Side-chain swaps in a nanobody against a HIT domain-containing protein

The target, a HIT domain-containing protein: MECIFCNIIKGKQESFKVWENRDFILLLVPQPINPGHVILITKKHVDYVFDLKDPLYNEMFRMAKKVSLILKRITKAKRIGLAIEGFGVRHVHIHLVPVNKGNELNPLRAKKILEDKLQKMQTKFFQEFQRLK

The starting nanobody: EVQLVESGGGVVQPGGSLRLSCAASGFNVSYGNMSWVRQAPGKGPEWVSSINYILLIKMYADSVKGRFTISRDNSKNTLYLQMNSLRPEDTALYYCAKDDDESGRLERSSQGTLVTVSS

Modelled complex:
């Protein structure tokens, strides 16, 4: 069974991509914990985040910070929550979730949103994330 | 305790359709990667289809692409496989499986449901 993130990176699988560079891709998720929930994915296939080597390991957290600054501004959230678990897809990714109070960073709160709404958010986020490099 | 119970198998003619169900208990299908696997007589298991819960992406083996559709109903905690344009080579025991969070391997916890495609 092929890795779904690798297939997205190779162009074999469609996704709600909002930004990418040489090393990373940023996607909206269709079942967000809160509106604006994105995942930052390494293009290199590594299963476990703490098996990543520098400089990619350090660059991933630097990029997560840059993404969070933009995400906080455009969603007006009080904070951006960060979570790494890895059991949903065994390919390194960071969840970045707009949050406004405690206990919101909880996967059980995730709900599917309508595709039309997700596409509209994708268009807006794509424009907002264009300056990220 | 995780349990998976398949149903909906049977005997059909080539070109026919069946819908398989996999009723889950002991976990929430909304937060699990779920797969359909089949095993034809005298052969090893063959992966058929999966749905990922992070991106809700559906994947299919080349042999069934365009004919089979995986889906789930979260309110019923049930996974489905809609099988159309069935062929004799689709004859197999079909079972659903959950991704094992610890090993990443698909776990079979059920007997499956038999699909026979014959004239």
């Amino acid at each position: 069974m092929e890795c779904i993130f690798c297939n997205i990176i190779k162009g074999k699988q469609e996704s709600f991509k909002v930004w990418e560079n040489r090393d990373f891709i940023l996607l909206l998720v269709p079942q967000p914990i809160n509106p604006g929930h994105v995942i930052l994915i390494t293009k290199k296939h590594v299963d476990y985040v703490f098996d990543l080597k520098d400089p990619l390991y350090n660059e991933m957290f630097r990029m997560a910070k840059k993404v969070s600054l933009i995400l906080k501004r455009i969603t007006k959230a009080k904070r951006i929550g960060l979570a790494i678990e890895g059991f949903g897809v065994r390919h390194v990714h960071i969840h970045l979730v707009p949050v406004n109070k405690g206990n919101e960073l909880n996967p059980l709160r995730a709900k599917k949103i309508l595709e039309d709404k997700l596409q509209k958010m994708q268009t807006k986020f794509f424009q907002e994330f264009q300056r990220l490099k | 305790e995780v349990q998976l119970v398949e149903s909906g198998g049977g005997v059909v003619q080539p070109g026919g359709s069946l819908r398989l169900s996999c009723a889950a208990s002991g976990f929430n299908v909304s937060y699990g990667n779920m797969s359909w696997v089949r095993q034809a007589p005298g052969k090893g298991p063959e992966w058929v289809s999966s749905i990922n819960y992070i991106l809700l992406i559906k994947m299919y083996a080349d042999s069934v692409k365009g004919r089979f559709t995986i889906s789930r109903d979260n309110s019923k905690n049930t996974l489905y496989l809609q099988m159309n344009s069935l062929r004799p080579e689709d004859t197999a025991l079909y079972y659903c499986a959950k991704d094992d969070d610890e090993s990443g391997r698909l776990e079979r916890s059920s007997q499956g449901t038999l699909v026979t495609v014959s004239s």

The site on the target includes a hydrophobic patch around Ile4, Phe5, Leu27 and Val29, a loop running through Gly88 and Arg90, and a helical stretch at Pro107 and Leu108. Numbering is sequential along each chain and follows no antibody scheme. All structures and outcomes here are computed, not measured. Each variant is compared with the template, meaning the best nanobody so far, and swapped residues are always the binder's.

1. Tyr31 rests against target Pro107 and Leu108 and hydrogen-bonds to the backbone of Leu108 and Ala110, while Tyr53 meets target Gly88. Claim: swapping Tyr31 to Leu and Tyr53 to Phe makes a better binder. Agree or disagree? Disagree; the prediction is about equal, and the template stays. Leu31 keeps only target Leu108, and the Phe53 backbone bonds to target Gln31. Nearby contacts with target Val29 and Val89 lapse, so gains and losses may cancel.

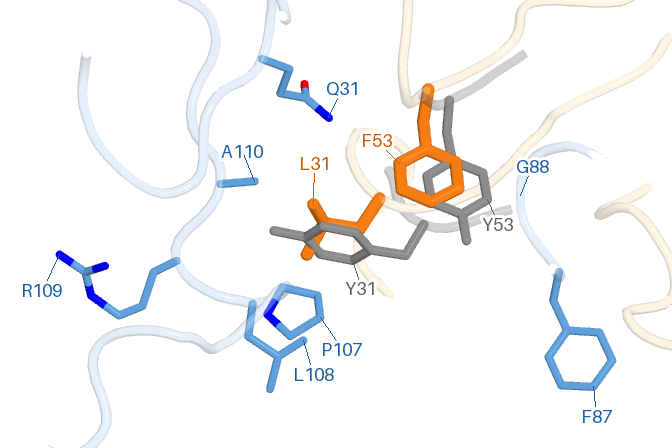
Tyr31 to Leu and Tyr53 to Phe, with old side chains in gray, new ones in orange, and target residues including Gln31, Gly88 and Leu108 in blue. Each close-up shows one of several predicted models, with close polar atoms joined by dashes; the text follows the consensus of the predictions, so the two can differ.

2. Asn33 hydrogen-bonds to the backbone of target Gly88, and Ile54 lies against target Gly88 and Val89. If you tried Asn33 to Asp with Ile54 to Val, what would you anticipate? A steep decline in predicted binding, with no reliable placement on the target. Asp cannot donate a hydrogen bond as Asn does, and Val has less reach than Ile; either could be responsible.

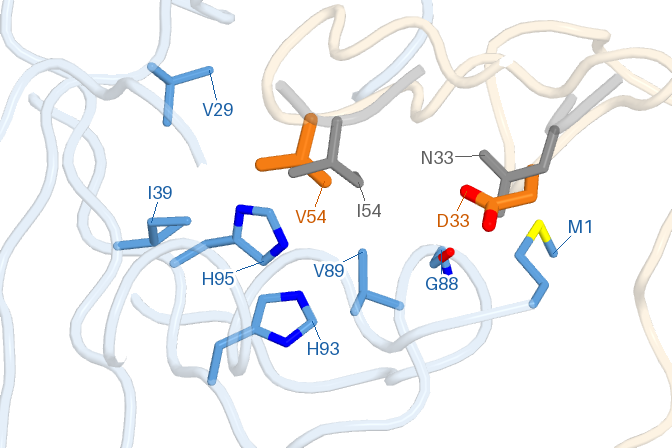
Asn33 to Asp and Ile54 to Val near target Val29, Gly88 and Val89.

3. Leu55 nestles among target Ile4, Phe5, Leu27 and Val29. Would Leu55 to Tyr make the binder better? Probably not; it is predicted to be far worse. No convincing complex emerges, perhaps because the patch cannot accommodate a large ring with a polar tip.

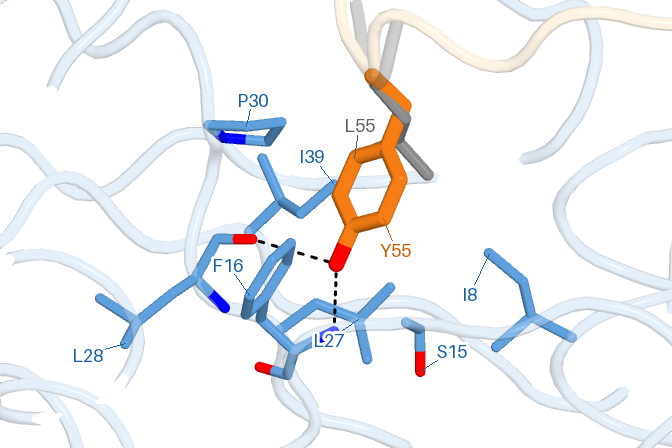
Leu55 to Tyr near target Ile8, Leu27 and Pro30.

4. Ile57 contacts target Ile4 and Gln13, and Asn33 bonds to target Gly88. If Asn33 to Gln and Ile57 to Phe were the only differences from the template, would binding remain the same? No, it is expected to fall sharply. The bound arrangement is uncertain, and either enlarged side chain might crowd the interface.

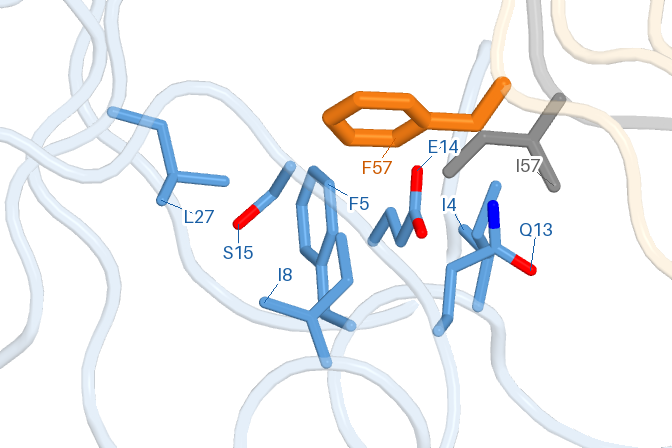
Ile57 to Phe near target Ile4, Ile8 and Gln13.

5. Ser103 only grazes target Arg90. What do you predict for complex formation with Ser103 to Glu? It is predicted to be essentially unaffected, and the swap is not kept. Glu103 also just brushes Arg90, suggesting that the opposite charges never pair closely. Elsewhere, binder Tyr31 trades its bonds to the target backbone for one to target Glu85.

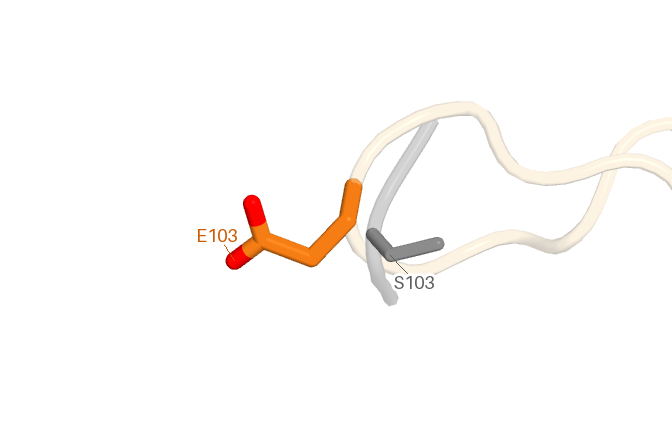
Ser103 to Glu, with no target residue close enough to draw.

6. Glu102 makes only glancing contact with target Arg90. Claim: the Glu102 to Gly variant outdoes the template. Agree or disagree? Agree; it is predicted to bind far better and becomes the template. Gly102 forms a backbone-to-backbone hydrogen bond with target Phe87. Glycine's small size and flexibility probably let the two loops approach closely enough to pair.

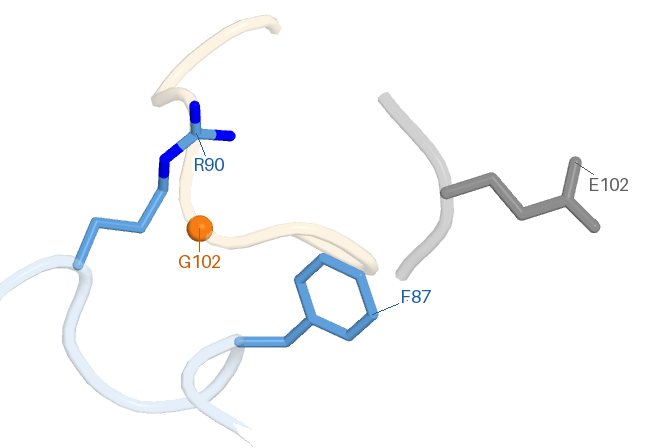
Glu102 to Gly near target Phe87 and Arg90, with the old binder laid onto the new pose.

7. Ile57 sits against target Ile4 and Gln13. If you tried Ile57 to Gln, what outcome would you expect? A decline in modelled binding. Gln57 keeps both neighbours and adds a hydrogen bond to target Gln13, while binder Leu55 loses target Val29. The added bond apparently does not repay placing a polar amide beside a hydrophobic patch.

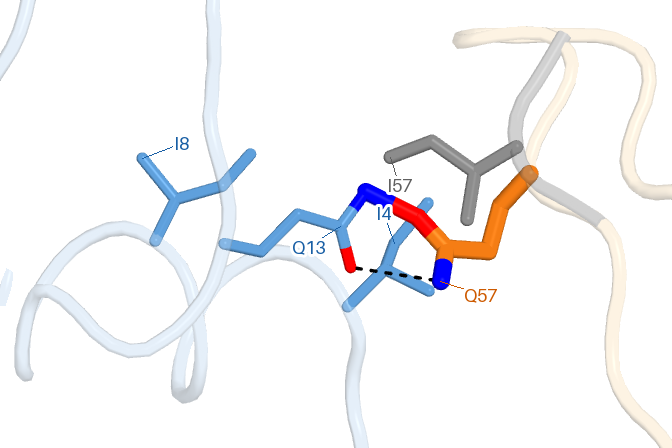
Ile57 to Gln beside target Ile4, Ile8 and Gln13.

8. The Ser30 backbone bonds to target Gln31, and Ser103 skims target Arg90. Would Ser30 to Asp with Ser103 to Phe improve the binder? Probably not; the prediction is much worse, with no trustworthy bound structure. Neither serine side chain has a substantial contact, so the contacts do not explain the drop.

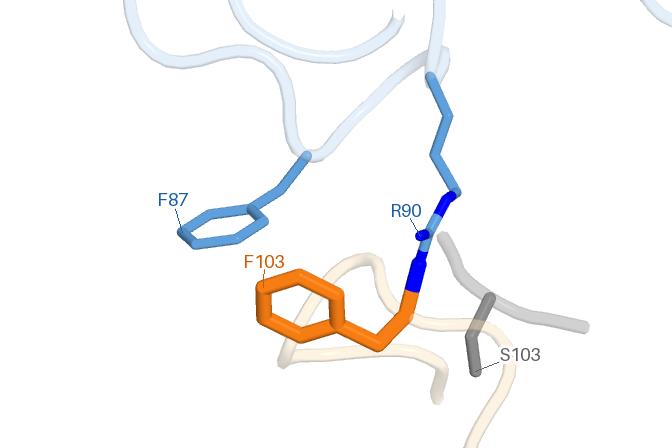
Ser103 to Phe near target Phe87 and Arg90.

9. Leu55 touches target Phe5, Leu27 and Val29, and Gly102 pairs with the backbone of target Phe87. With Leu55 to Ile and Gly102 to Gln as the only differences, would binding hold steady? No, a large decrease is predicted. The nanobody finds no dependable position, possibly because both the hydrophobic fit and the loop pairing are disturbed.

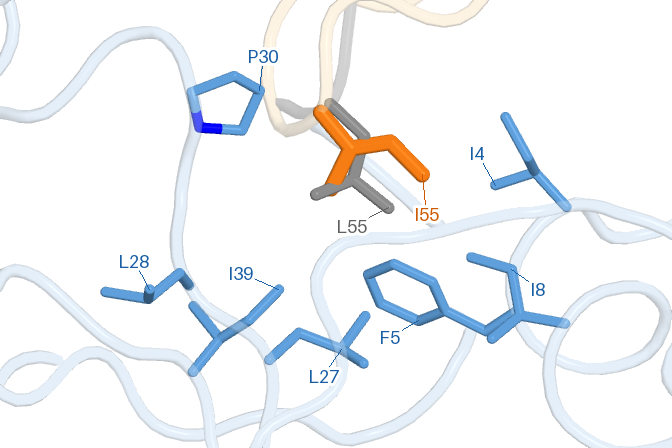
Leu55 to Ile among target Ile4, Phe5 and Leu27.

10. Asn52 touches target Ile4 and bonds to the backbone of target Gly88, while Ile57 meets target Ile4 and Gln13. How do you predict Asn52 to Arg with Ile57 to Tyr affects complex formation? It is predicted to be strongly disfavoured. No clear binding mode results, and two bulkier residues beside target Ile4 may simply not fit.

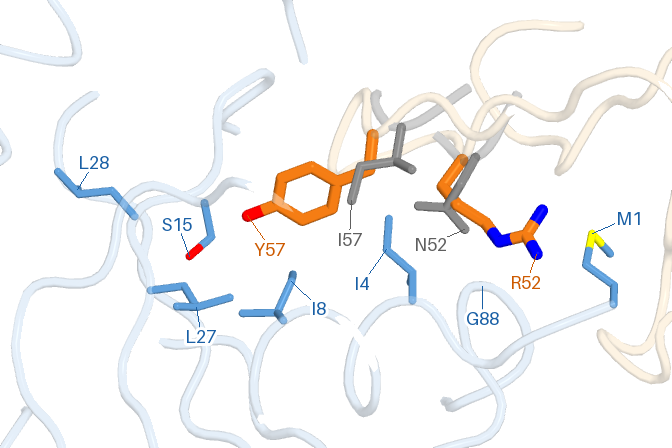
Asn52 to Arg and Ile57 to Tyr near target Ile4, Ile8 and Gly88.

11. Gly102 shares a backbone hydrogen bond with target Phe87. Claim: Gly102 to Tyr gives a better binder. Agree or disagree? Disagree; it is computed to bind worse. Tyr102 reaches target Met1 and Ile4, but the Phe87 bond disappears, as does one from the backbone of binder Asp101 to target Arg90. The ring's contacts seem to be worth less than those bonds.

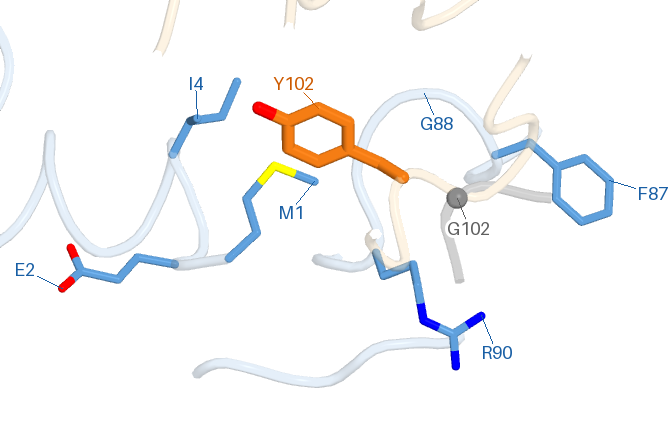
Gly102 to Tyr near target Met1, Ile4, Phe87 and Arg90.

12. In this template, Tyr31 bonds to target Glu85 and leans on target Pro107 and Leu108. If you tried Tyr31 to Leu alone, what would you anticipate? A predicted improvement, and this becomes the template. Leu31 touches only target Leu108, and the backbone of binder Tyr53 gains a bond to target Gln31. The smaller residue may let the neighbouring loop settle. In variant 1, the accompanying Tyr53 to Phe or the earlier template may have masked this benefit.

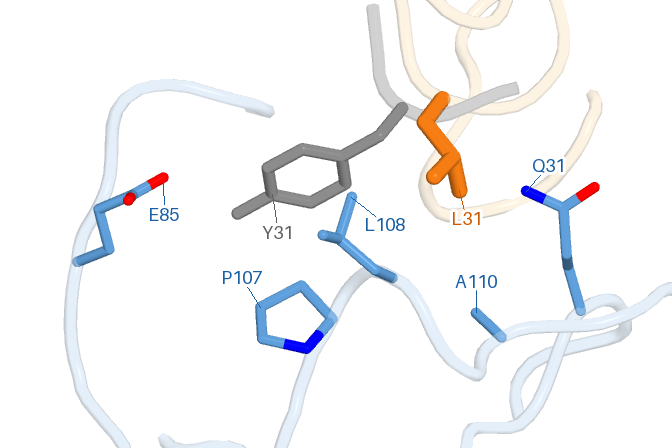
Tyr31 to Leu near target Gln31, Glu85, Pro107 and Leu108.

13. Gly102 still pairs with target Phe87, near the positively charged target Arg90. Would Gly102 to Asp make the binder better? Probably not; it looks worse in the prediction. Asp102 scarcely reaches Arg90, and both it and binder Asp101 lose hold of Phe87, although binder Leu31 gains target Pro107. Opposite charge appears to be no substitute for close backbone approach.

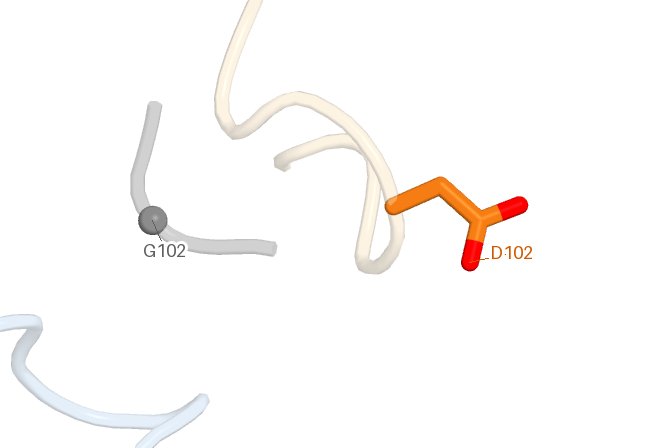
Gly102 to Asp, with the old binder laid onto the new pose and no target residue close enough to draw.

14. Ser30 bonds through its backbone to target Gln31, and Leu55 now contacts target Ile4, Phe5 and Leu27. If Ser30 to Met and Leu55 to Ile were the only differences, would binding stay the same? No, it is predicted to decrease. Met30 keeps the backbone bond, Ile55 exchanges target Leu27 for Pro30, and binder Leu31 picks up target Pro107. Altered branching at position 55 is a plausible cause, but neither swap is tested alone.

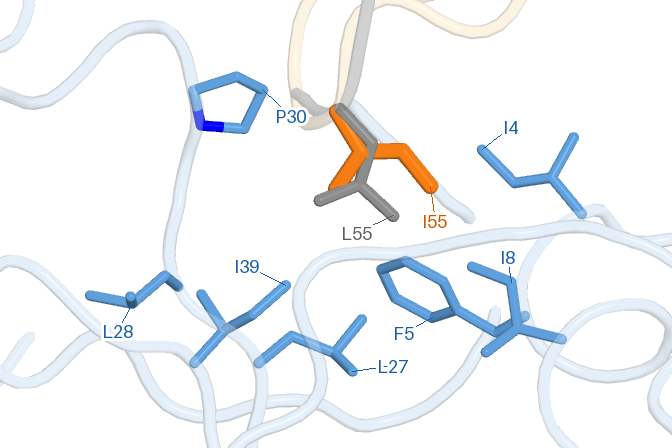
Leu55 to Ile near target Phe5, Leu27 and Pro30.

15. Ile57 still adjoins target Ile4 and Gln13. What do you predict for Ile57 to Gln now that the template carries Leu31? Complex formation is predicted to be heavily disfavoured. Gln57 keeps target Ile4 but leaves Gln13 and bonds to the backbone of target Glu14, while binder Ile54 gains target Phe5. Again, a hydrogen bond seems a poor exchange for hydrophobic surface.

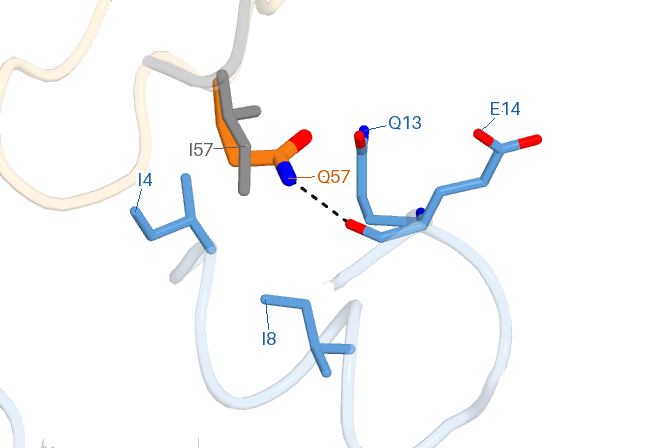
Ile57 to Gln near target Ile4, Gln13 and Glu14.

16. Ile57 offers target Ile4 and Gln13 a branched hydrocarbon side chain. Claim: Ile57 to Leu betters the template. Agree or disagree? Disagree; predicted binding is weaker. Leu57 has the same partners, so the contacts give no explanation, though isoleucine's shape may fit more snugly.

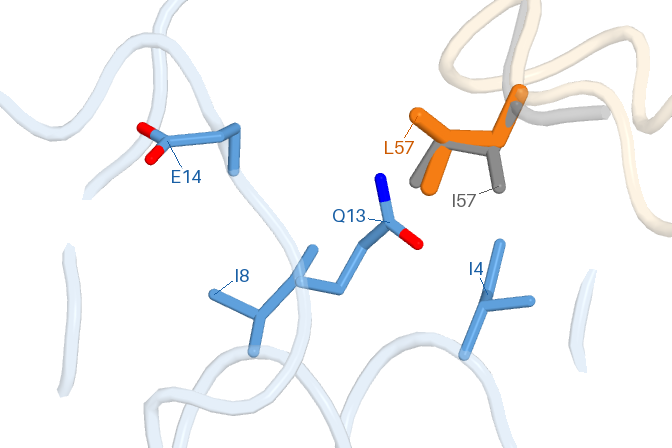
Ile57 to Leu near target Ile4, Ile8 and Gln13.

17. Gly32 has no lasting contact with the target, and Met59 lies against target Met1 and Ile4. If you tried Gly32 to Tyr with Met59 to Gln, what would you expect? An improvement in computed binding, and both swaps join the template. Gln59 gives up Met1, retains Ile4 and bonds to the backbone of target Glu2, while Tyr32 finds no consistent target partner. The new bond may explain the gain, but Tyr32 could also help by steadying its loop.

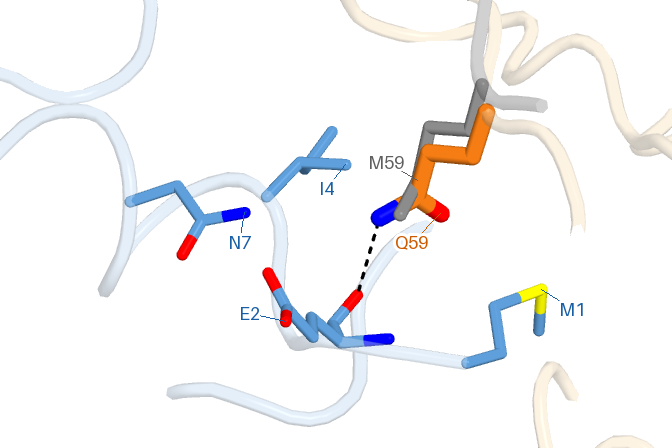
Met59 to Gln near target Met1, Glu2 and Ile4.

18. Gly102 retains its backbone bond to target Phe87. Would Gly102 to Phe make a better binder? Probably not; it is modelled as worse. Phe102 lies against target Arg90 and binder Gln59 gains target Met1, but the Phe87 bond and the bond from binder Asp101 to Arg90 both vanish. As with Tyr, the side chain probably keeps the loops from pairing.

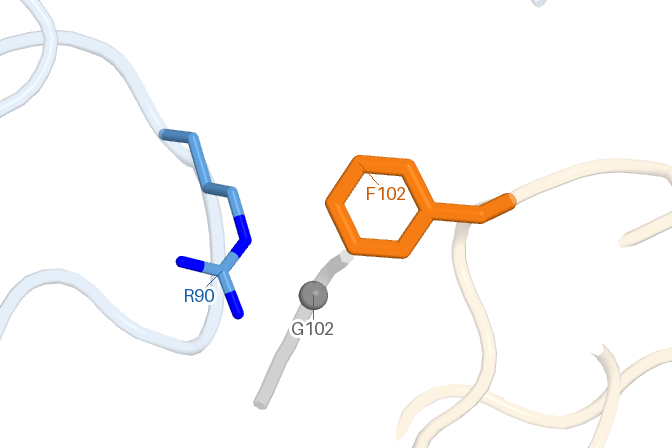
Gly102 to Phe beside target Arg90, with the old binder laid onto the new pose.

The best design overall is variant 17, which carries Tyr31 to Leu, Gly32 to Tyr, Met59 to Gln and Glu102 to Gly. It is predicted to bind far better than the starting nanobody, and its interface is modelled with confidence.

Its sequence: EVQLVESGGGVVQPGGSLRLSCAASGFNVSLYNMSWVRQAPGKGPEWVSSINYILLIKQYADSVKGRFTISRDNSKNTLYLQMNSLRPEDTALYYCAKDDDGSGRLERSSQGTLVTVSS

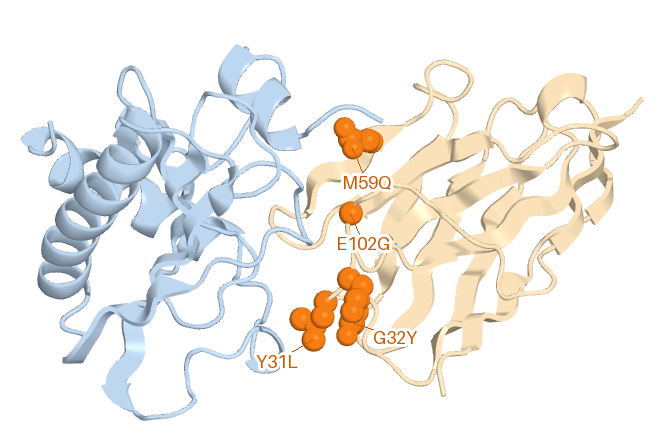
The whole final complex, with the target in pale blue, the binder in pale orange and the side chains that differ from the start as orange spheres.

What does this target want from a binder? The predictions favour aliphatic side chains of a particular shape on its hydrophobic patch: binder Leu55 against target Ile4, Phe5, Leu27 and Val29, and binder Ile57 against target Ile4 and Gln13. Around them, binder Ile54 covers target Gly88 and Val89, binder Leu56 meets target Pro30 and Lys112, and binder Leu31 suits target Leu108.

They also favour hydrogen bonds to the target's backbone. The amides of binder Asn33 and Asn52 engage target Gly88, and binder Gln59, introduced together with Tyr32, engages target Glu2. The clearest predicted gain comes from glycine at binder position 102, which pairs with target Phe87 beside the bond from binder Asp101 to target Arg90.

The predictions argue against acidic or aromatic residues at binder position 102, Tyr at 55, and Gln or even Leu at 57. Replacing either of those asparagines, or placing Ile at 55 or a ring at 57, also looks risky, though that evidence comes only from paired swaps.